We start from a nanobody of 126 residues, modelled against the immunity protein Imm1 from Pirellulaceae.

The starting design: QVQLQESGGGLVQAGGSLRLSCAASGGKGSIRTMAWFRQAPGKAREFAAGIITFLNKTDYEDSVKGRFTISRDNAKNTMYLQMNSLKPEDTAVYYCAASMGKNPSAIDPEDEYDYWGKGTQVTVSS

The target: MLKLQSIQDFHDVSDASELAGLLERLIAPDGTGAFWLHRDGECELALFLNGRRAAVYRSTDGSWSSTPHASDDDCEQFRLENGQIDDFPLSQCVPTADGIAAFLATARTGQLSGNIAWD

Modelled complex:
Amino acid sequence: MLKLQSIQDFHDVSDASELAGLLERLIAPDGTGAFWLHRDGECELALFLNGRRAAVYRSTDGSWSSTPHASDDDCEQFRLENGQIDDFPLSQCVPTADGIAAFLATARTGQLSGNIAWD
Amino acid sequence: QVQLQESGGGLVQAGGSLRLSCAASGGKGSIRTMAWFRQAPGKAREFAAGIITFLNKTDYEDSVKGRFTISRDNAKNTMYLQMNSLKPEDTAVYYCAASMGKNPSAIDPEDEYDYWGKGTQVTVSS
């Protein structure tokens, strides 16, 4: 029902409470990672980590993590599957811990988390 | 200002293969959605294949599923369309399209795309 996709593989998840431990195992030692949470075969939430910052996207309504006063022009690079690199502007990035917490809270409650701004 | 440059078109026999390339340059920010559209003589331009980059989500028009594969090369900021098992009905001008919109809603409508290449001709002989 729930599956967490990492760059390398898909991981079955019985319930959203398991995600924190799973992410802890899957995030690389340098703090990088990319994760897509699927419910019933459809991606609903994505988390991107580049070792410096995080970006979070909810595909069901198109909401992005937000840092409202940060640059829309300056970007951070995030590695995705197949060596693909996407640039996200600093205005969509948040501190790594805040992004992980936002991903987990949103997955557990179905509501955009309160610990960051969303746009 | 994003600029898109297609290449790789040409004449090929039915059953053959071609690989189209679309090199993107210019502009700031991330290209979020890219697609190939095609226009056969006397027909409206139609969606062929597309990708939402950060979701690893691809979509294909039914007549090309299983024969065409869209992909992207991060090092060259280039999208590809691998076209196998080509048929005469695949003859068209192929256009690369790109969007930098934060919240892609659908891949297939033309009005989702802000930037367009000039097109490359693909001709499949019988």
């Amino acid at each position: 029902m729930l599956k967490l996709q990492s760059i390398q593989d898909f991981h079955d998840v019985s319930d959203a409470s398991e995600l924190a431990g799973l992410l802890e195992r899957l995030i690389a030692p340098d703090g990088t990672g990319a994760f897509w949470l699927h419910r019933d075969g459809e991606c609903e939430l994505a988390l991107f980590l580049n070792g410096r910052r995080a970006a979070v996207y909810r595909s069901t309504d198109g909401s992005w993590s937000s840092t409202p006063h940060a640059s829309d022009d300056d970007c951070e690079q995030f590695r995705l599957e197949n060596g693909q690199i996407d640039d996200f502007p600093l205005s969509q990035c948040v501190p790594t811990a805040d992004g992980i917490a936002a991903f987990l809270a949103t997955a557990r409650t179905g509501q955009l988390s309160g610990n960051i701004a969303w746009d | 200002q994003v600029q898109l440059q297609e290449s790789g078109g040409g004449l090929v026999q039915a059953g053959g293969s071609l690989r189209l390339s679309c090199a993107a340059s210019g502009g700031k920010g991330s290209i979020r959605t890219m697609a190939w559209f095609r226009q056969a003589p006397g027909k409206a331009r139609e969606f062929a294949a597309g990708i939402i980059t950060f979701l690893n989500k691809t979509d294909y028009e039914d007549s090309v599923k299983g024969r065409f594969t869209i992909s992207r090369d991060n090092a060259k900021n280039t999208m590809y369309l691998q076209m196998n098992s080509l048929k005469p009905e695949d003859t068209a001008v192929y256009y690369c399209a790109a969007s930098m919109g934060k919240n892609p809603s659908a891949i297939d409508p033309e009005d989702e795309y802000d930037y367009w290449g000039k097109g490359t001709q693909v001709t499949v002989s019988s």

All structures and outcomes here are computed predictions, untested by experiment. Residues are numbered sequentially along each chain, not by an antibody scheme.

The nanobody sits mainly on the target's strands. In its CDR2 loop, Phe54 packs against the target's aromatic Phe48, Tyr57, Trp64 and Phe88, while its backbone hydrogen-bonds to Trp36. Beside it, Leu55 rests on target Tyr57, Asn56 hydrogen-bonds to target Glu81, and the backbone of Thr53 bonds to target Gln84.

From CDR1, Arg32 reaches target Phe88 and Gln92. From CDR3, Lys102 engages target Trp64 and Asp119, and Asn103 lies against target Gly62. The framework joins in, with Arg72 forming a salt bridge to target Asp86 and Asn74 meeting target Gly83, Gln84 and Ile85. This is our first working design, and each variant is built on the working design of the moment.

## Variant 1: Arg32 and Pro104

Arg32 to Gly in CDR1, with Pro104 to Ser in CDR3, scores below the working design. The arginine packs on target Phe88 and hydrogen-bonds to Gln92, while the proline only grazes Tyr57. The variant has no reliable placement on the target. Losing the arginine side chain could explain this, as could looser loops.

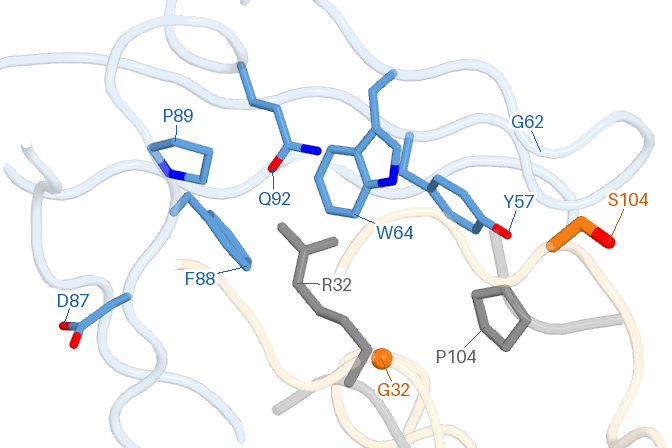
Arg32 to Gly and Pro104 to Ser, with old side chains in gray, new ones in orange, and target residues including Tyr57, Phe88 and Gln92 in blue. In every panel, a dashed line is a polar contact in that particular model; the text follows the consensus of the predictions, so the two can differ.

## Variant 2: Phe54 and Asn56

In CDR2, Phe54 to Ile and Asn56 to Thr are together predicted to impair binding. Isoleucine offers the target's aromatic cluster no flat ring, and threonine may fall short of target Glu81. The modelled complex is too uncertain to confirm either idea.

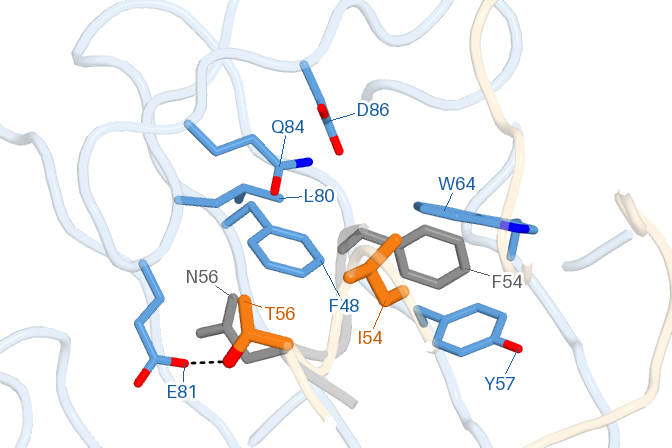
Phe54 to Ile and Asn56 to Thr, near target Phe48, Tyr57, Trp64 and Glu81.

## Variant 3: Lys102 and Pro104

Changing Lys102 to Gln and Pro104 to Gly in CDR3 gives a variant that scores below the working design, with no clear pose. Neutral glutamine cannot reproduce the lysine's salt bridge to target Asp119, and glycine removes the proline's stiffness. Either could be responsible.

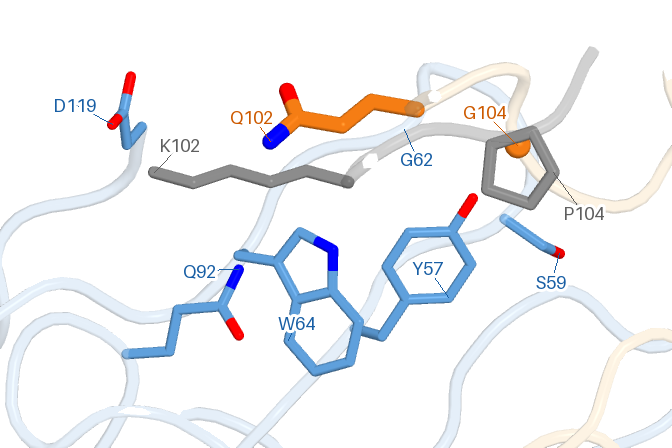
Lys102 to Gln and Pro104 to Gly, laid onto the earlier design's pose beside target Tyr57, Trp64 and Asp119.

## Variant 4: Asn103

Asn103 to Tyr, alone in CDR3, is predicted to impair binding. The asparagine lies against target Gly62, and therefore close to the target's backbone. A bulky ring may not fit there, although the variant cannot be placed well enough to show a clash.

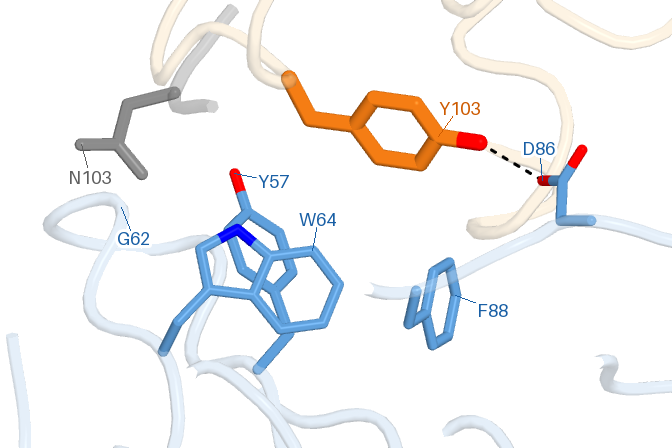
Asn103 to Tyr, with target Tyr57, Gly62 and Trp64.

## Variant 5: Thr53 and Phe54

Thr53 to Asp with Phe54 to Tyr scores below the working design. Both original CDR2 residues make backbone hydrogen bonds, to target Gln84 and Trp36 respectively; the new contacts are unresolved. Aspartate brings negative charge toward a site that already has acidic residues, and tyrosine adds a hydroxyl to the aromatic cluster, so both are plausible liabilities.

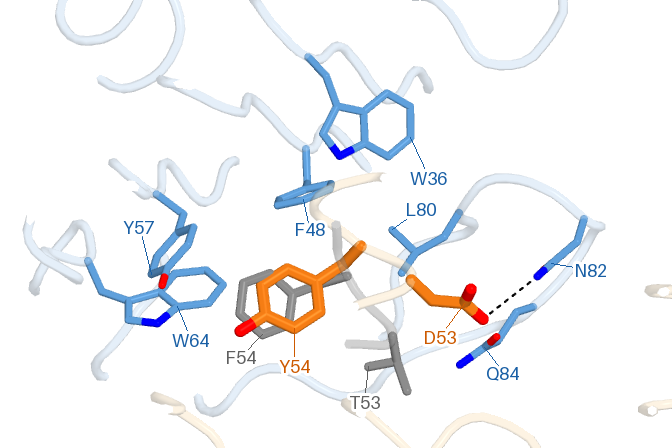
Thr53 to Asp and Phe54 to Tyr, among target Trp36, Phe48, Tyr57, Trp64 and Gln84.

## Variant 6: Ser30 and Leu55

Next come Ser30 to Ala in CDR1 and Leu55 to Arg in CDR2, a pair predicted to impair binding. The serine only brushes target Asp87, whereas the leucine packs on Tyr57. No dependable pose emerges. A long, charged side chain may suit that hydrophobic contact poorly, but its effect is not isolated.

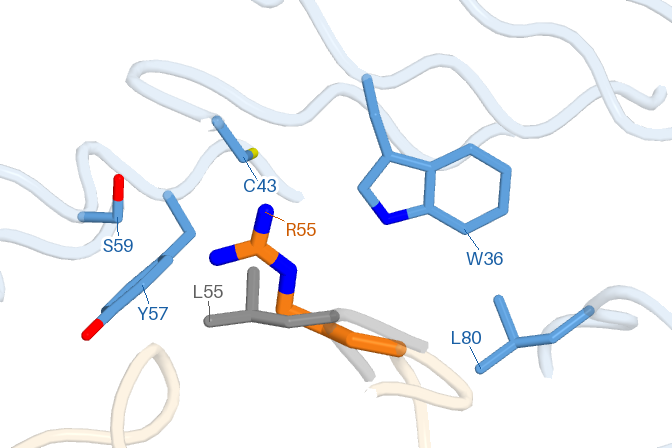
Leu55 to Arg, laid onto the earlier design's pose near target Trp36, Tyr57 and Ser59.

## Variant 7: Phe54

Phe54 to His by itself scores below the working design, and its position on the target becomes uncertain. Histidine keeps a flat ring, but a smaller and more polar one. This suggests that the cluster around target Phe48, Tyr57 and Trp64 needs hydrophobic surface as well as flatness.

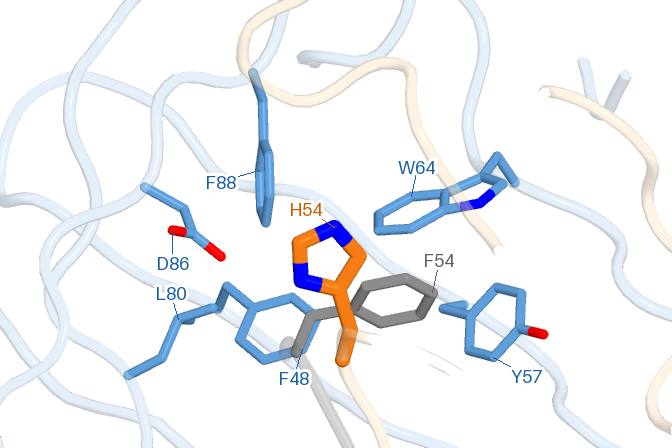
Phe54 to His, with target Phe48, Tyr57, Trp64 and Phe88.

## Variant 8: Asn56 and Gly101

Asn56 to Leu in CDR2, with Gly101 to Lys in CDR3, is predicted to improve binding. Position 56 trades its hydrogen bond to target Glu81 for packing against the same residue. Glutamate has a hydrocarbon stretch that leucine can lean on, and an exposed hydrogen bond often gains little because water competes for it.

Position 101 makes no lasting target contact before or after. Leucine offers the more visible explanation, but lysine could act through charge or loop shape. Both mutations enter the working design.

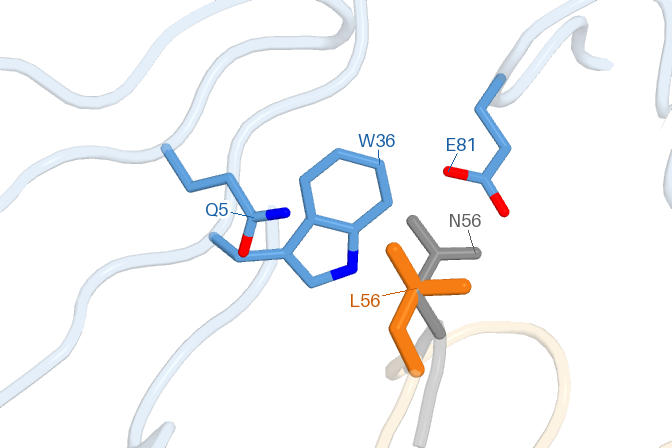
Asn56 to Leu, beside target Gln5, Trp36 and Glu81.

## Variant 9: Thr53 and Phe54

Thr53 to Ser with Phe54 to Leu scores far below the new working design. The threonine now only skims target Leu80, Gln84 and Asp86, while the phenylalanine packs on Phe48, Tyr57 and Trp64. Both swaps look conservative, yet the variant finds no convincing pose. The lost ring is the likelier cause, though serine may contribute.

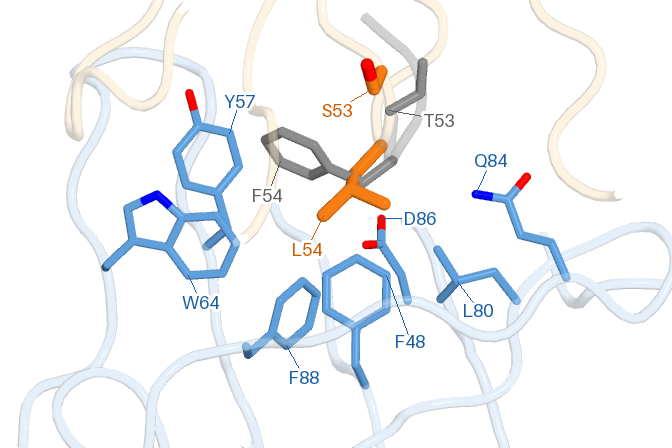
Thr53 to Ser and Phe54 to Leu, near target Phe48, Tyr57, Trp64 and Gln84.

## Variant 10: Arg32 and Leu56

Combining Arg32 to Gly with Leu56 to Ile is predicted to impair binding severely, and leaves the complex ill-defined. Glycine removes the side chain that packs on target Phe88 and now hydrogen-bonds to the backbone of Asp87. Isoleucine branches closer to the backbone than leucine and may fit target Glu81 less well. We cannot separate the two effects.

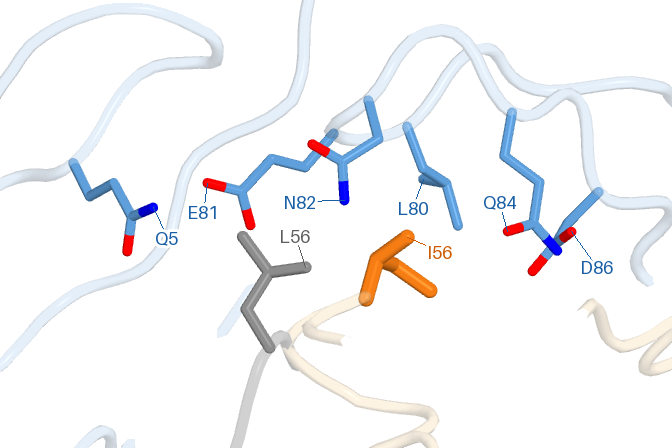
Leu56 to Ile, with target Gln5, Leu80 and Glu81.

## Variant 11: Glu112

Glu112 to Leu in CDR3 scores about level with the working design. Neither side chain holds a contact with the target, which may be why removing a charge matters so little. The mutation is not kept.

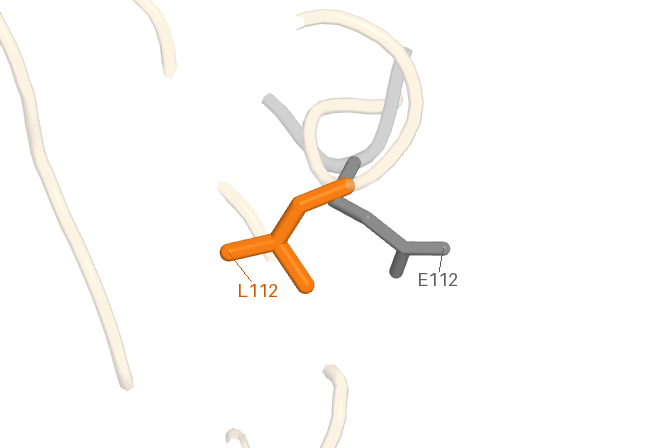
Glu112 to Leu, with no target residue close enough to draw.

## Variant 12: Phe54

On its own, Phe54 to Tyr scores far below the working design. Phenylalanine's packing on target Phe48, Tyr57 and Trp64 gives way to no trustworthy arrangement. The only addition is a hydroxyl, so the site probably lacks either the room for it or a suitable hydrogen-bond partner.

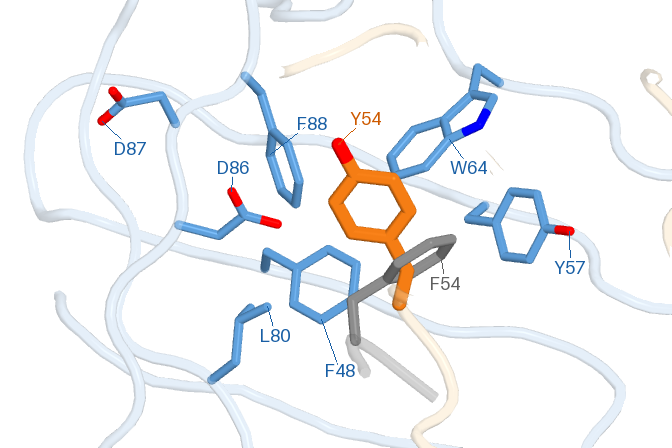
Phe54 to Tyr, among target Phe48, Tyr57, Trp64 and Phe88.

## Variant 13: Lys28

Lys28 to Val in CDR1 is predicted to improve binding. The lysine has only a glancing contact with target Asp87, and valine has no persistent contact at all, so the contacts do not explain the gain. Perhaps the branched side chain steadies this glycine-rich loop. Val28 joins the working design.

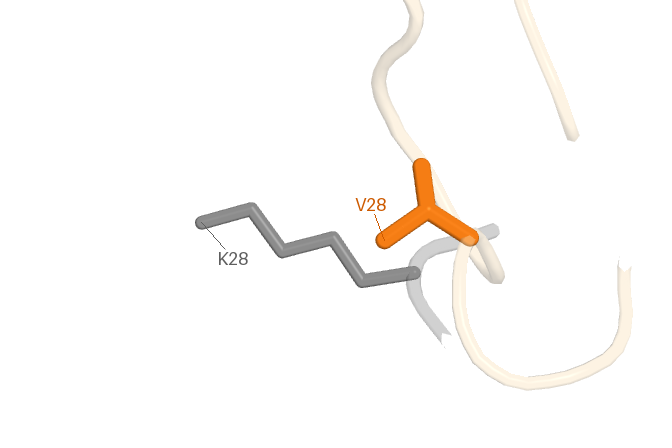
Lys28 to Val, with no target residue within drawing range.

## Variant 14: Met34

Met34 to Leu, also in CDR1, scores above the working design. Neither residue keeps in contact with the target. This position usually faces into the antibody domain, so leucine might support the binding loops through better internal packing. We carry it forward.

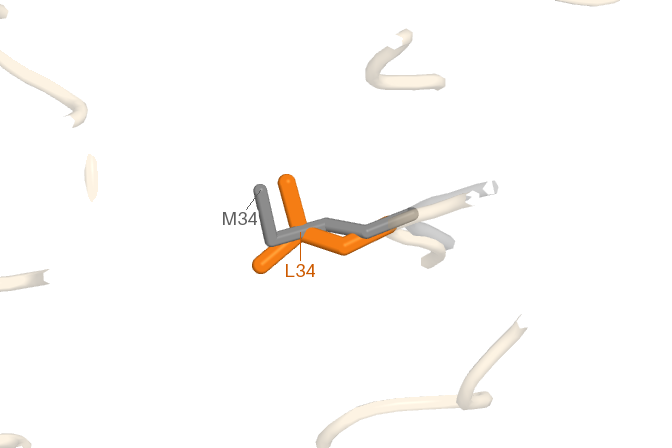
Met34 to Leu, with no target residue near enough to show.

## Variant 15: Met100 and Asp108

In CDR3, Met100 to Thr and Asp108 to Tyr are together predicted to impair binding. Neither position steadily touches the target, before or after, but the loop's other contacts change. Binder Lys102 loses its packing on target Trp64 and its salt bridge to Asp119. Binder Asn103 gives up packing on target Gly62 and gains a hydrogen bond to Trp64. The cost appears to be indirect, through the shape of the loop.

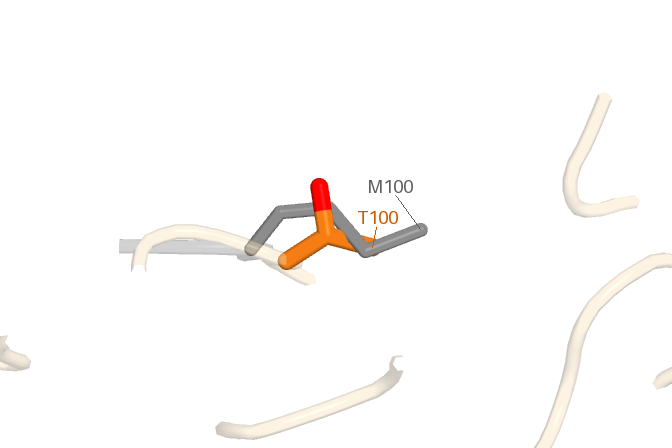
Met100 to Thr, with no target residue close enough to appear.

## Variant 16: Ser30 and Lys102

Ser30 to His with Lys102 to Ile scores far below the working design. Histidine packs on target Asp87, which serine hardly reaches. Isoleucine keeps the backbone hydrogen bond to target Trp64, but loses the packing on that residue and the salt bridge to Asp119. Lysine's long chain and charged tip seem well matched to those partners, although histidine could carry its own cost.

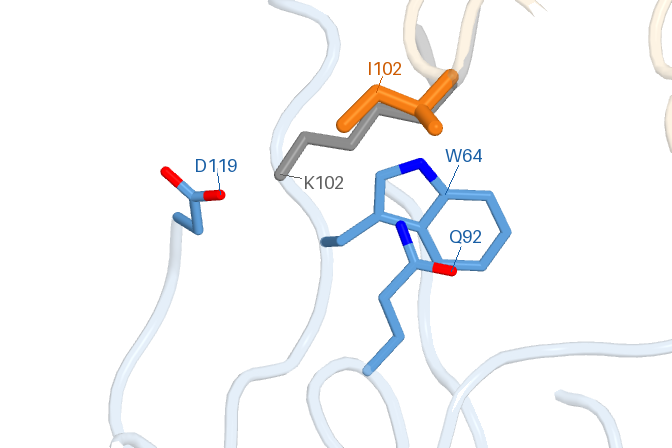
Lys102 to Ile, beside target Trp64, Gln92 and Asp119.

## Variant 17: Arg32 and Phe54

Arg32 to Pro plus Phe54 to Tyr is predicted to impair binding greatly, with no settled pose. Proline cannot imitate the arginine's reach to target Asp87 and Phe88, and may distort CDR1. Since tyrosine alone is already costly, we learn little about proline's share.

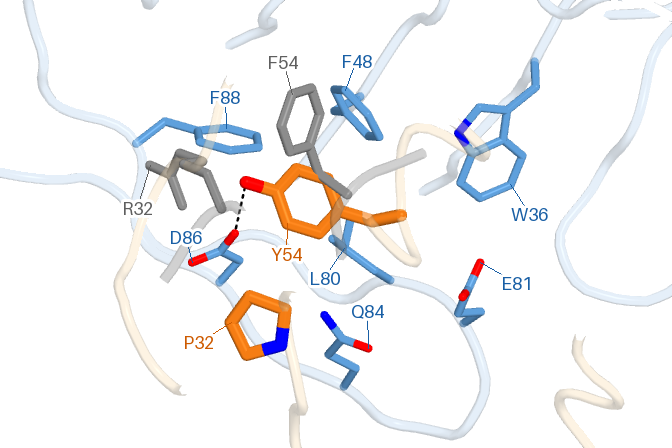
Arg32 to Pro and Phe54 to Tyr, with target Trp36, Phe48, Asp86 and Phe88.

## Variant 18: Phe54

Phe54 to Val scores far below the working design. Valine keeps the backbone hydrogen bond to target Trp36 and packs on Tyr57, Trp64 and now Phe88, but no longer reaches Phe48. Binder Leu55 gains contact with target Ser59, while binder Thr53 loses its backbone bond to target Gln84. The smaller side chain probably underfills the site and lets CDR2 shift.

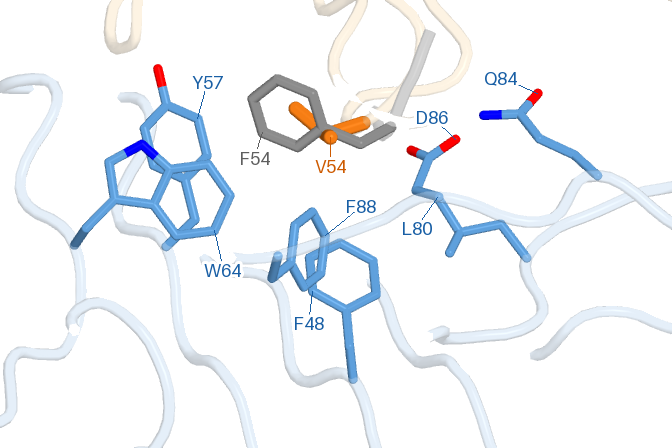
Phe54 to Val, among target Phe48, Tyr57, Trp64, Gln84 and Phe88.

## The final design

The best design is variant 14, which carries Lys28 to Val, Met34 to Leu, Asn56 to Leu and Gly101 to Lys. It scores far above the start, and its interface is predicted with confidence.

Its sequence: QVQLQESGGGLVQAGGSLRLSCAASGGVGSIRTLAWFRQAPGKAREFAAGIITFLLKTDYEDSVKGRFTISRDNAKNTMYLQMNSLKPEDTAVYYCAASMKKNPSAIDPEDEYDYWGKGTQVTVSS

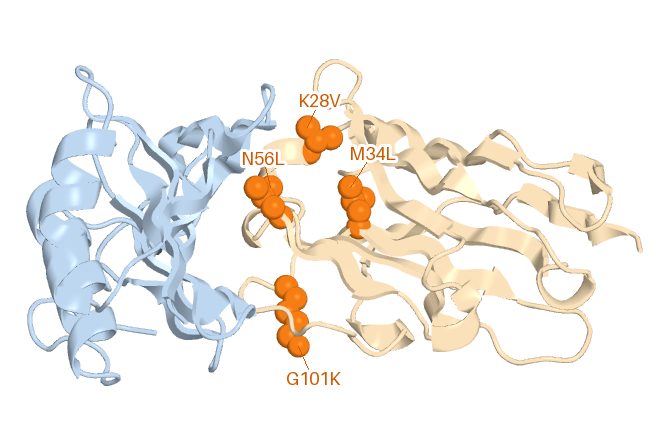
The whole final complex, with the target in pale blue, the binder in pale orange, and side chains that differ from the start as orange spheres.

## What Imm1 wants from a binder

Above all, the predictions favor phenylalanine at binder position 54, packed against target Phe48, Tyr57 and Trp64, with its backbone bonded to Trp36. Histidine, tyrosine and valine each lower predicted binding alone, and isoleucine and leucine do so alongside other mutations. Beside it, the favored design has leucines at 55 and 56, the first on target Tyr57 and the second on target Trp36 and Glu81. Polar contacts border this hydrophobic patch: binder Lys57 pairs with target Glu42, while binder Arg72 and the Thr53 backbone bond to target Gln84.

In the other loops, the predictions favor long, basic side chains that can both pack and make polar bonds: Arg32 against target Phe88 and the Asp87 backbone, and Lys102 against target Trp64 and Asp119. The evidence is less direct here, because neither is mutated alone. At binder position 103, compact asparagine is preferred to tyrosine against target Gly62.

Away from direct contact, the predictions favor Val28 and Leu34, possibly as support for CDR1. They argue against shrinking the ring at 54 or making it polar, against removing the basic side chains at 32 and 102, and against CDR3 changes that pull Lys102 away from its partners.